A glutamate on a helix stands out at this binding site, its negative charge set among hydrophobic side chains and a neighboring strand. It belongs to the target, an AbrB/MazE/SpoVT family DNA-binding domain-containing protein from Halobacteria, and the binder is a nanobody. All structures and binding outcomes here come from a predictive model, and none has been measured.

Target sequence: MSEDAGVVTISKNGSVTIPAEVREVLSVKDQEALLRLPHVEVAERSDGGSSDRVESAGIVKMSEEGVVVIPVEVRTLLGIKGEKTYIRLKNISVGKKLSGGDGSE

Starting nanobody: QVQLQESGGGLVQPGGSLRLSCAASGSILRLYNVGWYRQAPGKQREPVAISFSDDSTAYAEPVKGRFTISRDNAQNKVYLQMNSLKPEDTAVYYCWLRNILSGRRSWGQGTQVTVSS

Backbone model:
Amino acid sequence: MSEDAGVVTISKNGSVTIPAEVREVLSVKDQEALLRLPHVEVAERSDGGSSDRVESAGIVKMSEEGVVVIPVEVRTLLGIKGEKTYIRLKNISVGKKLSGGDGSE
Amino acid sequence: QVQLQESGGGLVQPGGSLRLSCAASGSILRLYNVGWYRQAPGKQREPVAISFSDDSTAYAEPVKGRFTISRDNAQNKVYLQMNSLKPEDTAVYYCWLRNILSGRRSWGQGTQVTVSS
């Protein structure tokens, strides 16, 4: 099962929050998980304007609060290292739910 | 602890090809994103190619269509096939790994590639 998250903000250090509605559809709300991010696209504006700057971020770990970090090597290839800007995430899927990552030992 | 050793660098004429190899010991490559960075004299180290743990790939724009990254998870090896080499590809090439769970990155010591007419 995959889901688009639309346009989201990426921080200068690569942090992105996956929208809560996307996390609910993917059944990973309030849960640490590995997500596959096959499509990370630079969005020129928050309204979703298209760009040809697209890369995979592979598999990333998402916190129980929905935060992922796009790896610095990917951000560098996209030309957005060190920038707070907009990106588009498409075809997000769950690789693995991490049962121990939400406060359980 | 992961140990990385690059090989395959050398001197080549423009238009030539080289194949870089990176042997990773002490790791299970399926748990890692792996790749190559390069550093030309006087420049910052920059990413060249990434092989993600899910077998997807990414390339820097100057090398798209000319370089191909591959990995052999069973033998813990990473390769970079470099075709149609140009003088601007001259650099020290570094293999690297990033653990997908911890986010921690490890570097090799580098191998020199020189493209000269």
């Amino acid at each position: 099962m995959s889901e688009d998250a639309g346009v989201v903000t990426i921080s200068k250090n690569g942090s992105v929050t996956i929208p809560a509605e996307v996390r609910e559809v993917l059944s990973v709300k309030d849960q640490e998980a590995l997500l596959r991010l096959p499509h990370v696209e630079v969005a020129e504006r928050s309204d979703g304007g298209s760009s040809d700057r697209v890369e995979s971020a592979g598999i990333v770990k998402m916190s129980e609060e929905g935060v992922v970090v796009i790896p610095v090597e990917v951000r560098t290839l996209l030309g957005i290292k060190g920038e707070k800007t907009y990106i588009r995430l498409k075809n997000i899927s769950v690789g693995k739910k991490l049962s121990g990552g939400d406060g359980s030992e | 602890q992961v140990q990385l050793q690059e090989s395959g660098g050398g001197l080549v004429q423009p238009g030539g090809s080289l194949r870089l190899s990176c042997a990773a010991s002490g790791s299970i490559l399926r748990l890692y994103n792996v790749g190559w960075y390069r550093q030309a004299p006087g420049k910052q180290r920059e990413p060249v190619a990434i092989s993600f743990s899910d077998d997807s790939t990414a390339y820097a724009e100057p090398v798209k269509g000319r370089f191909t990254i591959s990995r052999d998870n069973a033998q813990n090896k990473v390769y970079l096939q470099m075709n149609s080499l140009k003088p601007e590809d001259t650099a020290v090439y570094y293999c690297w790994l990033r653990n997908i769970l911890s986010g921690r990155r490890s570097w090799g010591q580098g191998t020199q590639v020189t493209v000269s007419s």

Residues are numbered sequentially along each chain, without an antibody numbering scheme. The glutamate is target E73. At the start, binder Y37, I50 and W96 lie against it, while R98 and R105 form salt bridges with it. The binder's CDR2 loop runs along target residues 56 to 59, and its CDR3 reaches target L34 and K61. Each trial makes substitutions in the baseline, the best design up to that point.

## Trial 1: D54S, A58S, W96Y, L101I

In CDR2, D54 forms a salt bridge with target R36 and touches I59, while A58 grazes target E55 and L77. In CDR3, W96 rests on target E73, and L101 meets target L34 and makes a backbone hydrogen bond to K61. The variant ranks worse, and the model cannot place it reliably. Serine cannot supply the charge that pairs with R36, a plausible cost, though any of the substitutions may contribute.

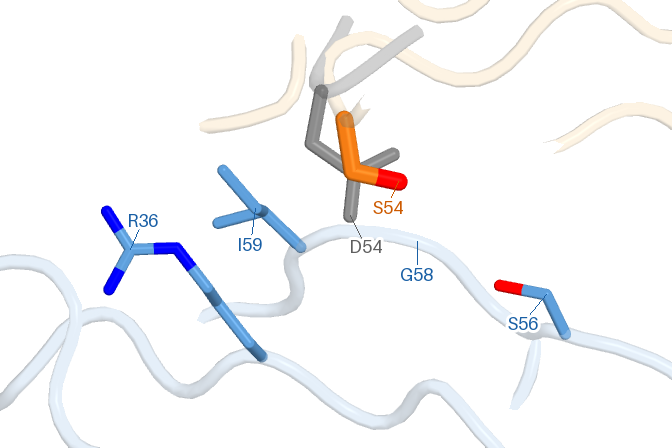
D54S beside target R36, S56, G58 and I59, with the old side chain gray, the new one orange and target residues blue. Only one of the repeated predictions is pictured each time, with dashes for its possible hydrogen bonds; the description keeps to bonds found in a majority of the models.

## Trial 2: N33L, F52N, Y59D, W96R

Binder F52 covers target S56, A57, G58 and V74, and W96 lies against target E73. More marginal are N33 of CDR1, near target I59, and Y59, near target E55 and L77. By the model, this design is less likely to bind, and it has no dependable pose. Removing three aromatic rings may cost too much packing, and the new aspartate could repel target E55.

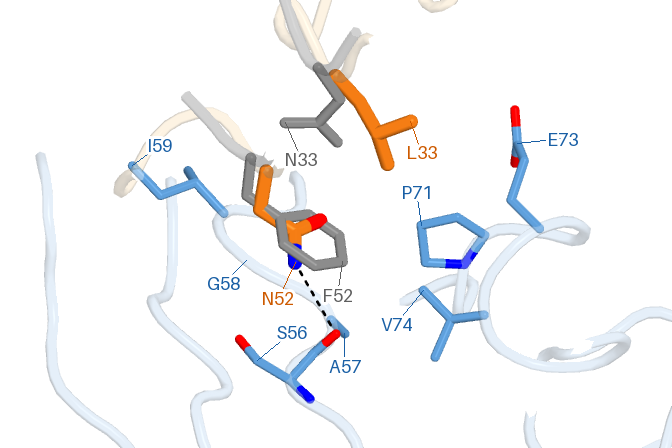
F52N and N33L, with target S56 to I59, P71, E73 and V74.

## Trial 3: F52N, D54N, S56N, L101T

These substitutions alter the F52 ring over the target strand, the D54 salt bridge to target R36, the hydrogen bond from binder S56 to target S56, and the L101 contact with target L34. The result ranks far worse, with no clear docking arrangement. Losing hydrophobic surface and a charge together probably weakens this side of the interface, but the effects cannot be separated.

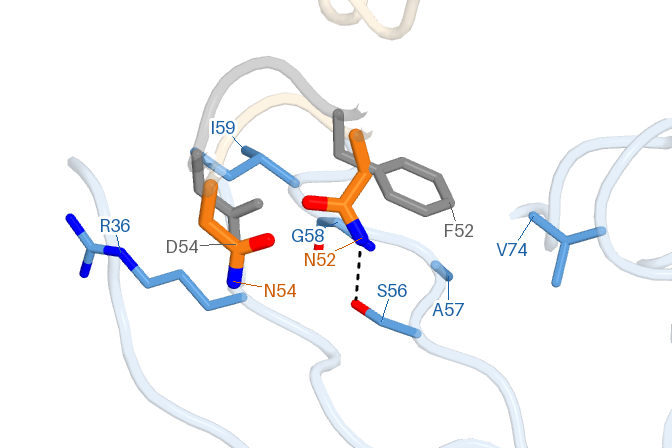
F52N and D54N, with target R36, S56 to I59 and V74.

## Trial 4: I50E

Binder I50, at the beginning of CDR2, presses against E73 and L77 on the target helix. With glutamate here, the design is far less likely to bind, by the model, and its placement becomes uncertain. The single substitution allows a simple inference: a negative charge next to E73 should be repelled, and it is also a poor partner for the nonpolar L77.

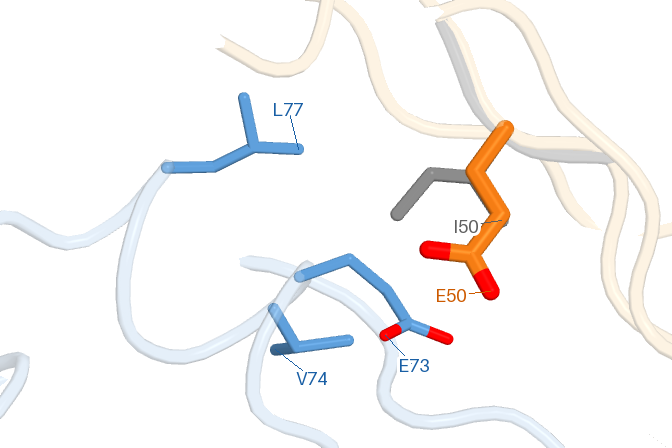
I50E with target E73, V74 and L77, the variant laid onto the earlier design's pose.

## Trial 5: F52P, R98N, I100V, R105L

Binder R98 and R105 both pair with target E73, F52 lies over the target strand, and I100 brushes target I59 and K61. This combination ranks far worse and yields no trustworthy complex. Removing both arginines may leave E73 enclosed without a countercharge, while proline gives up the ring at 52 and could distort CDR2. Through all of these trials, the starting design has remained the baseline.

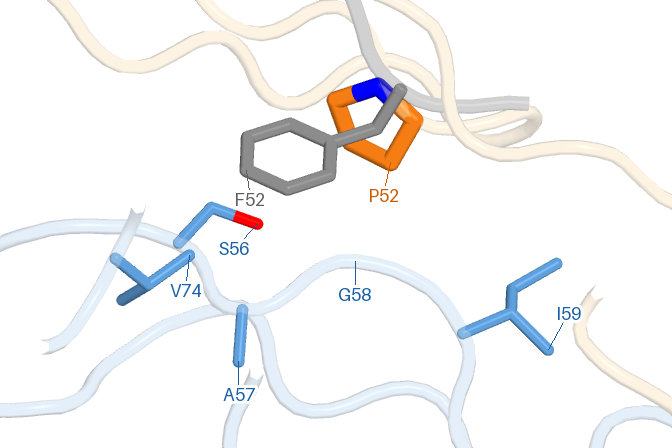
F52P, with target S56 to I59 and V74.

## Trial 6: F52H, A58G

Binder F52 makes packing contacts with target S56, A57, G58 and V74, while A58 sits at the fringe by target E55 and L77. The pair ranks better and becomes the baseline.

H52 gives up V74 but still covers the other residues, and it adds a hydrogen bond to the backbone of target S56. Binder G58 remains peripheral, and I100 now settles against target I59. Histidine may suit an exposed backbone because it combines a flat ring with polar nitrogens, although the glycine could share the credit.

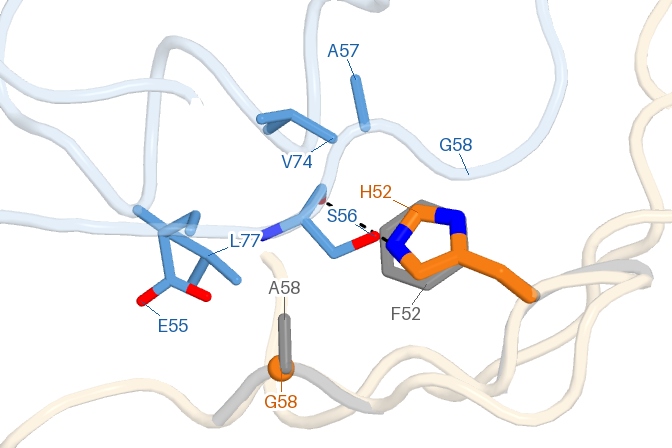
F52H and A58G, with target E55 to G58, V74 and L77.

## Trial 7: H52A, D54P

Binder H52 supplies the new hydrogen bond and its ring contacts, while D54 pairs with target R36 and lies against target G58 and I59. The model finds the double substitution far less likely to bind. A52 only skims the target, and P54 has no lasting contact with it. CDR2 appears to have lost both its packing and its polar anchors.

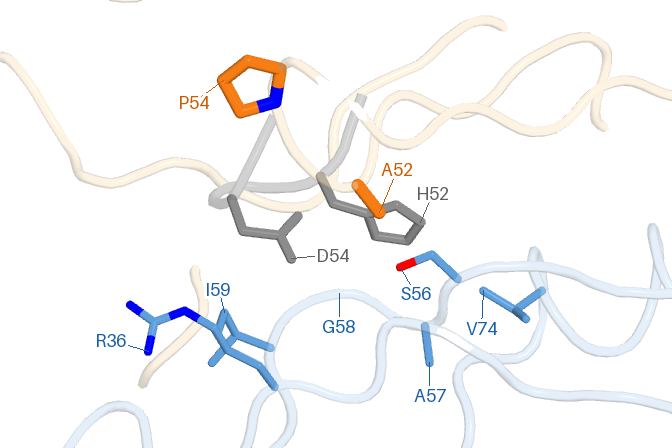
H52A and D54P, with target R36, S56 to I59 and V74.

## Trial 8: G58V

Binder G58, which has no side chain, only just reaches target E55 and L77. Valine in its place ranks worse. It packs against both residues, and binder K64 regains a salt bridge to E55 that the starting design had, but H52 loses its hydrogen bond to target S56. The added bulk probably shifts CDR2 out of its preferred position, a reminder that extra contact need not help.

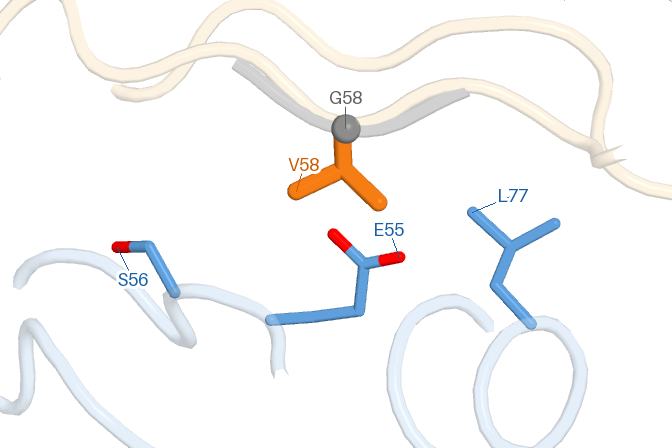
G58V, with target E55, S56 and L77.

## Trial 9: S53T

Binder S53, between H52 and D54, makes glancing contact with target I59. The threonine variant ranks about level with the baseline and is not kept. T53 touches I59 just as lightly, so its extra methyl group seems to find little use. Added packing between binder R105 and target E73 brings no evident benefit.

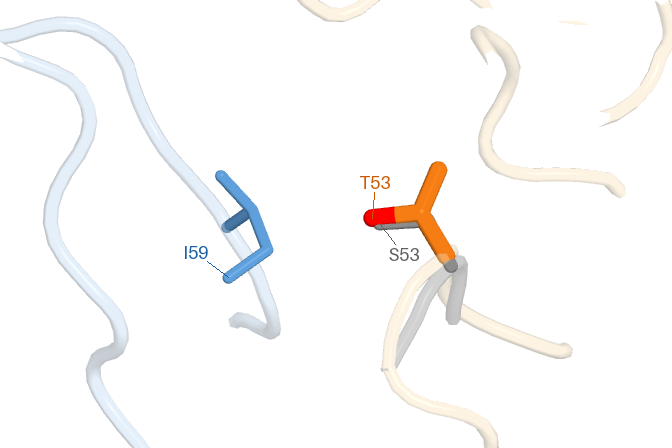
S53T beside target I59.

## Trial 10: D54P

This time the substitution at binder D54 is made alone, at the residue that meets target R36, G58 and I59. By the model, the design is less likely to bind. P54 holds no steady contact, and the salt bridge to R36 is gone, though proline may also bend the loop unfavorably. The drop is smaller than in trial 7, which suggests that H52A carried a cost of its own there.

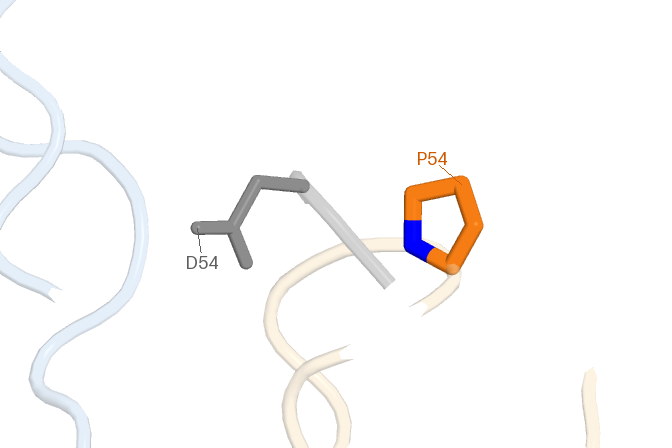
D54P, with the old binder laid onto the new pose and no target residue close enough to be drawn.

## Trial 11: L101I

Binder L101 touches target L34 with its side chain and hydrogen-bonds to target K61 through the backbone. The ranking is essentially unchanged, and the baseline keeps leucine. Isoleucine preserves both interactions, as might be expected of an equally large, nonpolar residue. This makes L101I an unlikely sole cause of the decline in trial 1.

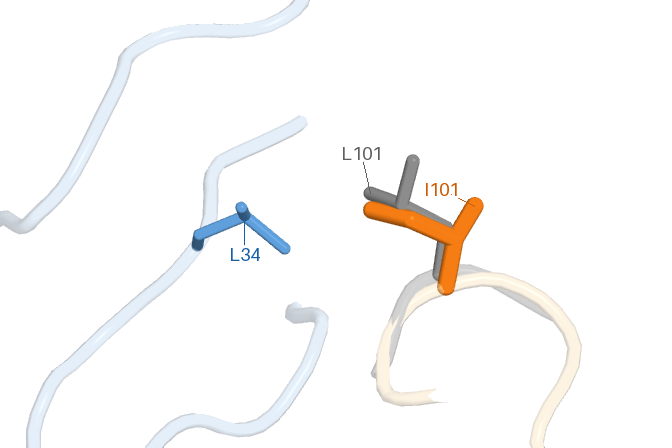
L101I beside target L34.

## Trial 12: S53P

Binder S53, still only grazing target I59, is now replaced by proline. This design is more likely to bind, by the model, and is carried forward.

P53 packs against I59. Elsewhere, binder Y37 gains a hydrogen bond to target E73, and K64 pairs with target E55. The proline ring probably offers I59 a nonpolar surface that threonine could not position, and it may also stiffen the loop in a useful shape. The same amino acid was harmful one position along, where it displaced a salt bridge.

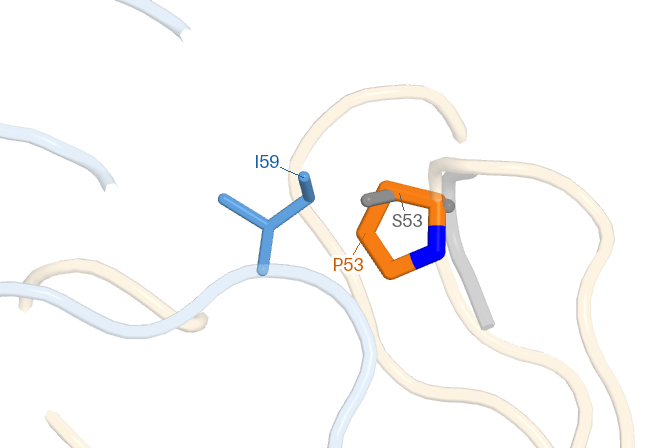
S53P beside target I59.

## Trial 13: D54H, I100V, L101W, R105Y

Binder D54 and R105 form salt bridges with target R36 and E73, respectively. I100 rests on target I59, and L101 makes its backbone hydrogen bond to target K61. The variant ranks far worse, and the model settles on no convincing pose. Both charge pairs are removed, and tryptophan may be too large for position 101, but no one substitution can be blamed.

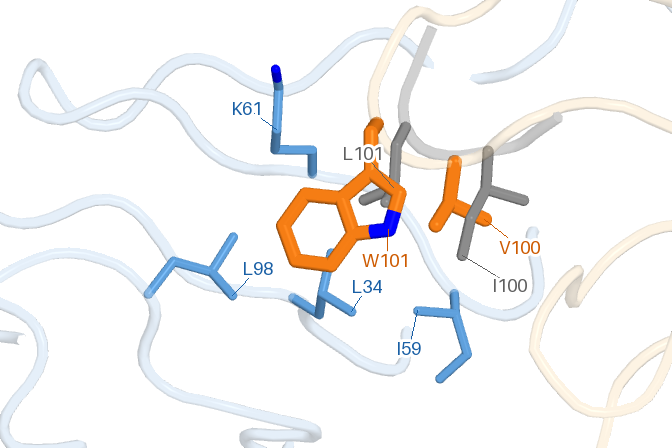
L101W and I100V, with target L34, I59, K61 and L98.

## Trial 14: I50L, Y59F

Binder I50 now fits against target E73, V74 and L77, while Y59 lies at the margin near target E55 and L77. Together the substitutions rank worse. Both new residues keep the same partners, so the contacts do not explain the decline. Leucine's different branching might fit the helix less closely.

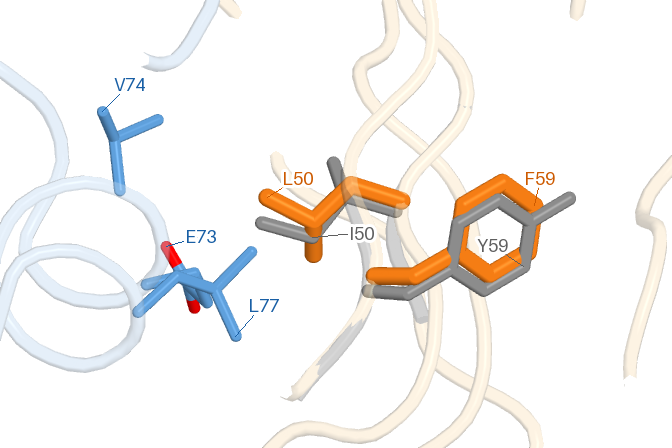
I50L and Y59F, with target E73, V74 and L77.

## Trial 15: Y32N, Y59F, S102T, R104E

Binder Y32 in CDR1 and S102 and R104 in CDR3 have no persistent contact with the target, and Y59 only brushes target E55 and L77. The set ranks better, and all four substitutions enter the baseline.

The new residues are no more engaged than the old ones. Binder R98, however, trades its salt bridge with target E73 for packing against target P71. An indirect effect on loop shape or overall charge is possible, but the contacts reveal no clear cause.

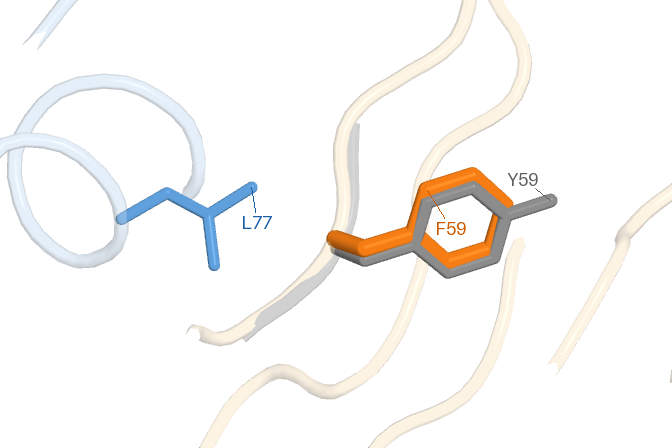
Y59F beside target L77.

## Trial 16: I50L, I100V

Binder I50 sits against target E73, V74 and L77, and I100 against target I59. The model judges this pair less likely to bind, although both replacements keep those contacts. I50L is common to this decline and that of trial 14, whose other substitution has since appeared in an improved design. Suspicion therefore falls on leucine's shape, though it is never tested alone and the shorter valine may contribute.

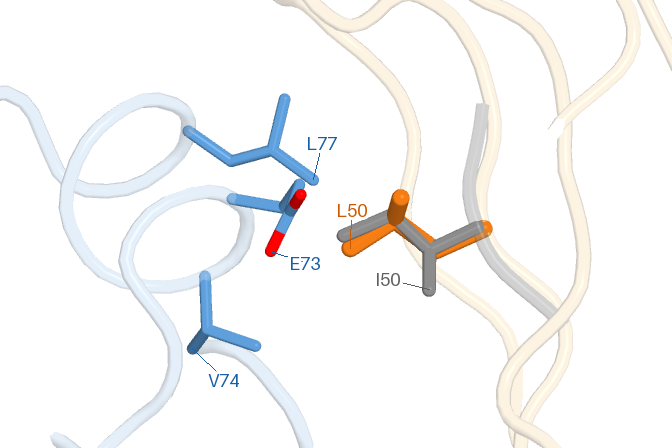
I50L, with target E73, V74 and L77.

## Trial 17: D54N, S56N

Binder D54 pairs with target R36 and packs against target G58 and I59, while binder S56 hydrogen-bonds to target S56. The variant ranks far worse. N56 keeps that hydrogen bond and adds packing, whereas N54 loses R36 and I59 and is left grazing target G58. Asparagine is close to aspartate in shape, so the missing charge is the likeliest cause, although a cost from S56N cannot be excluded.

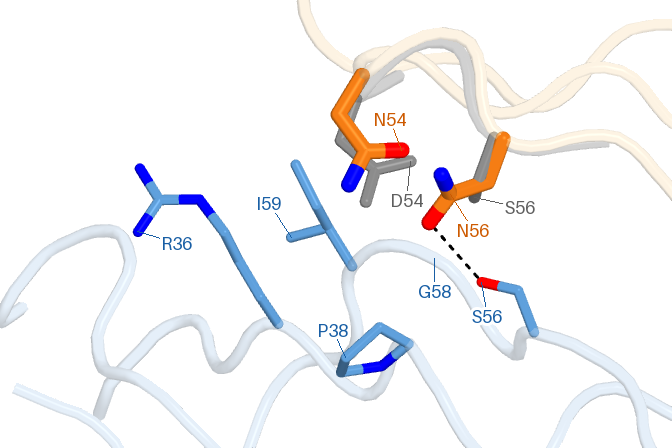
D54N and S56N, with target R36, P38, S56, G58 and I59.

## What the target asks of a binder

The best design overall is that of trial 15, carrying Y32N, F52H, S53P, A58G, Y59F, S102T and R104E. It ranks far better than the start, and its predicted interface is of moderate confidence.

Final nanobody: QVQLQESGGGLVQPGGSLRLSCAASGSILRLNNVGWYRQAPGKQREPVAISHPDDSTGFAEPVKGRFTISRDNAQNKVYLQMNSLKPEDTAVYYCWLRNILTGERSWGQGTQVTVSS

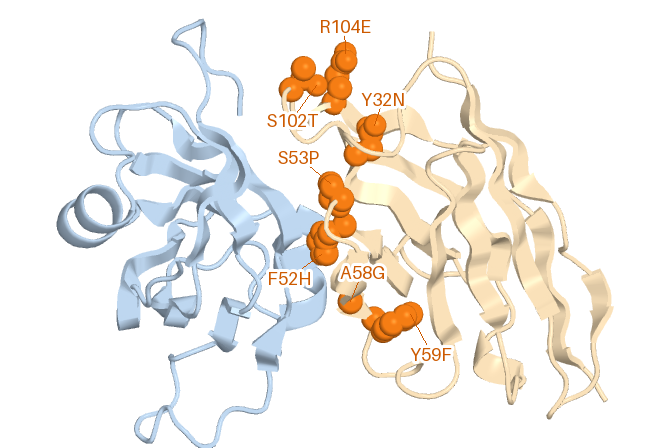
The final complex, with the target pale blue, the binder pale orange and the side chains that differ from the start as orange spheres.

Along the target strand, the predictions favor a closely fitted CDR2. Histidine at binder position 52 provides a ring and a hydrogen bond to the backbone of target S56, proline at 53 packs against target I59, and aspartate at 54 pairs with target R36. Every variant lacking that aspartate ranks worse. Position 58 does best when small. Binder I100 adds nonpolar contact with target I59, and either leucine or isoleucine serves at 101, beside target L34.

On the helix, the predictions favor isoleucine at binder position 50, against target E73, V74 and L77, with framework P47 alongside. Target E73 is met by W96, a hydrogen bond from Y37 and a salt bridge from R105, while the second bridge, from R98, appears dispensable. Binder K64 complements target E55.

By the model, the changes to avoid are a negative charge at 50, loss of the charge at 54, added bulk at 58 and, with less certainty, leucine at 50 or removal of the ring at 52.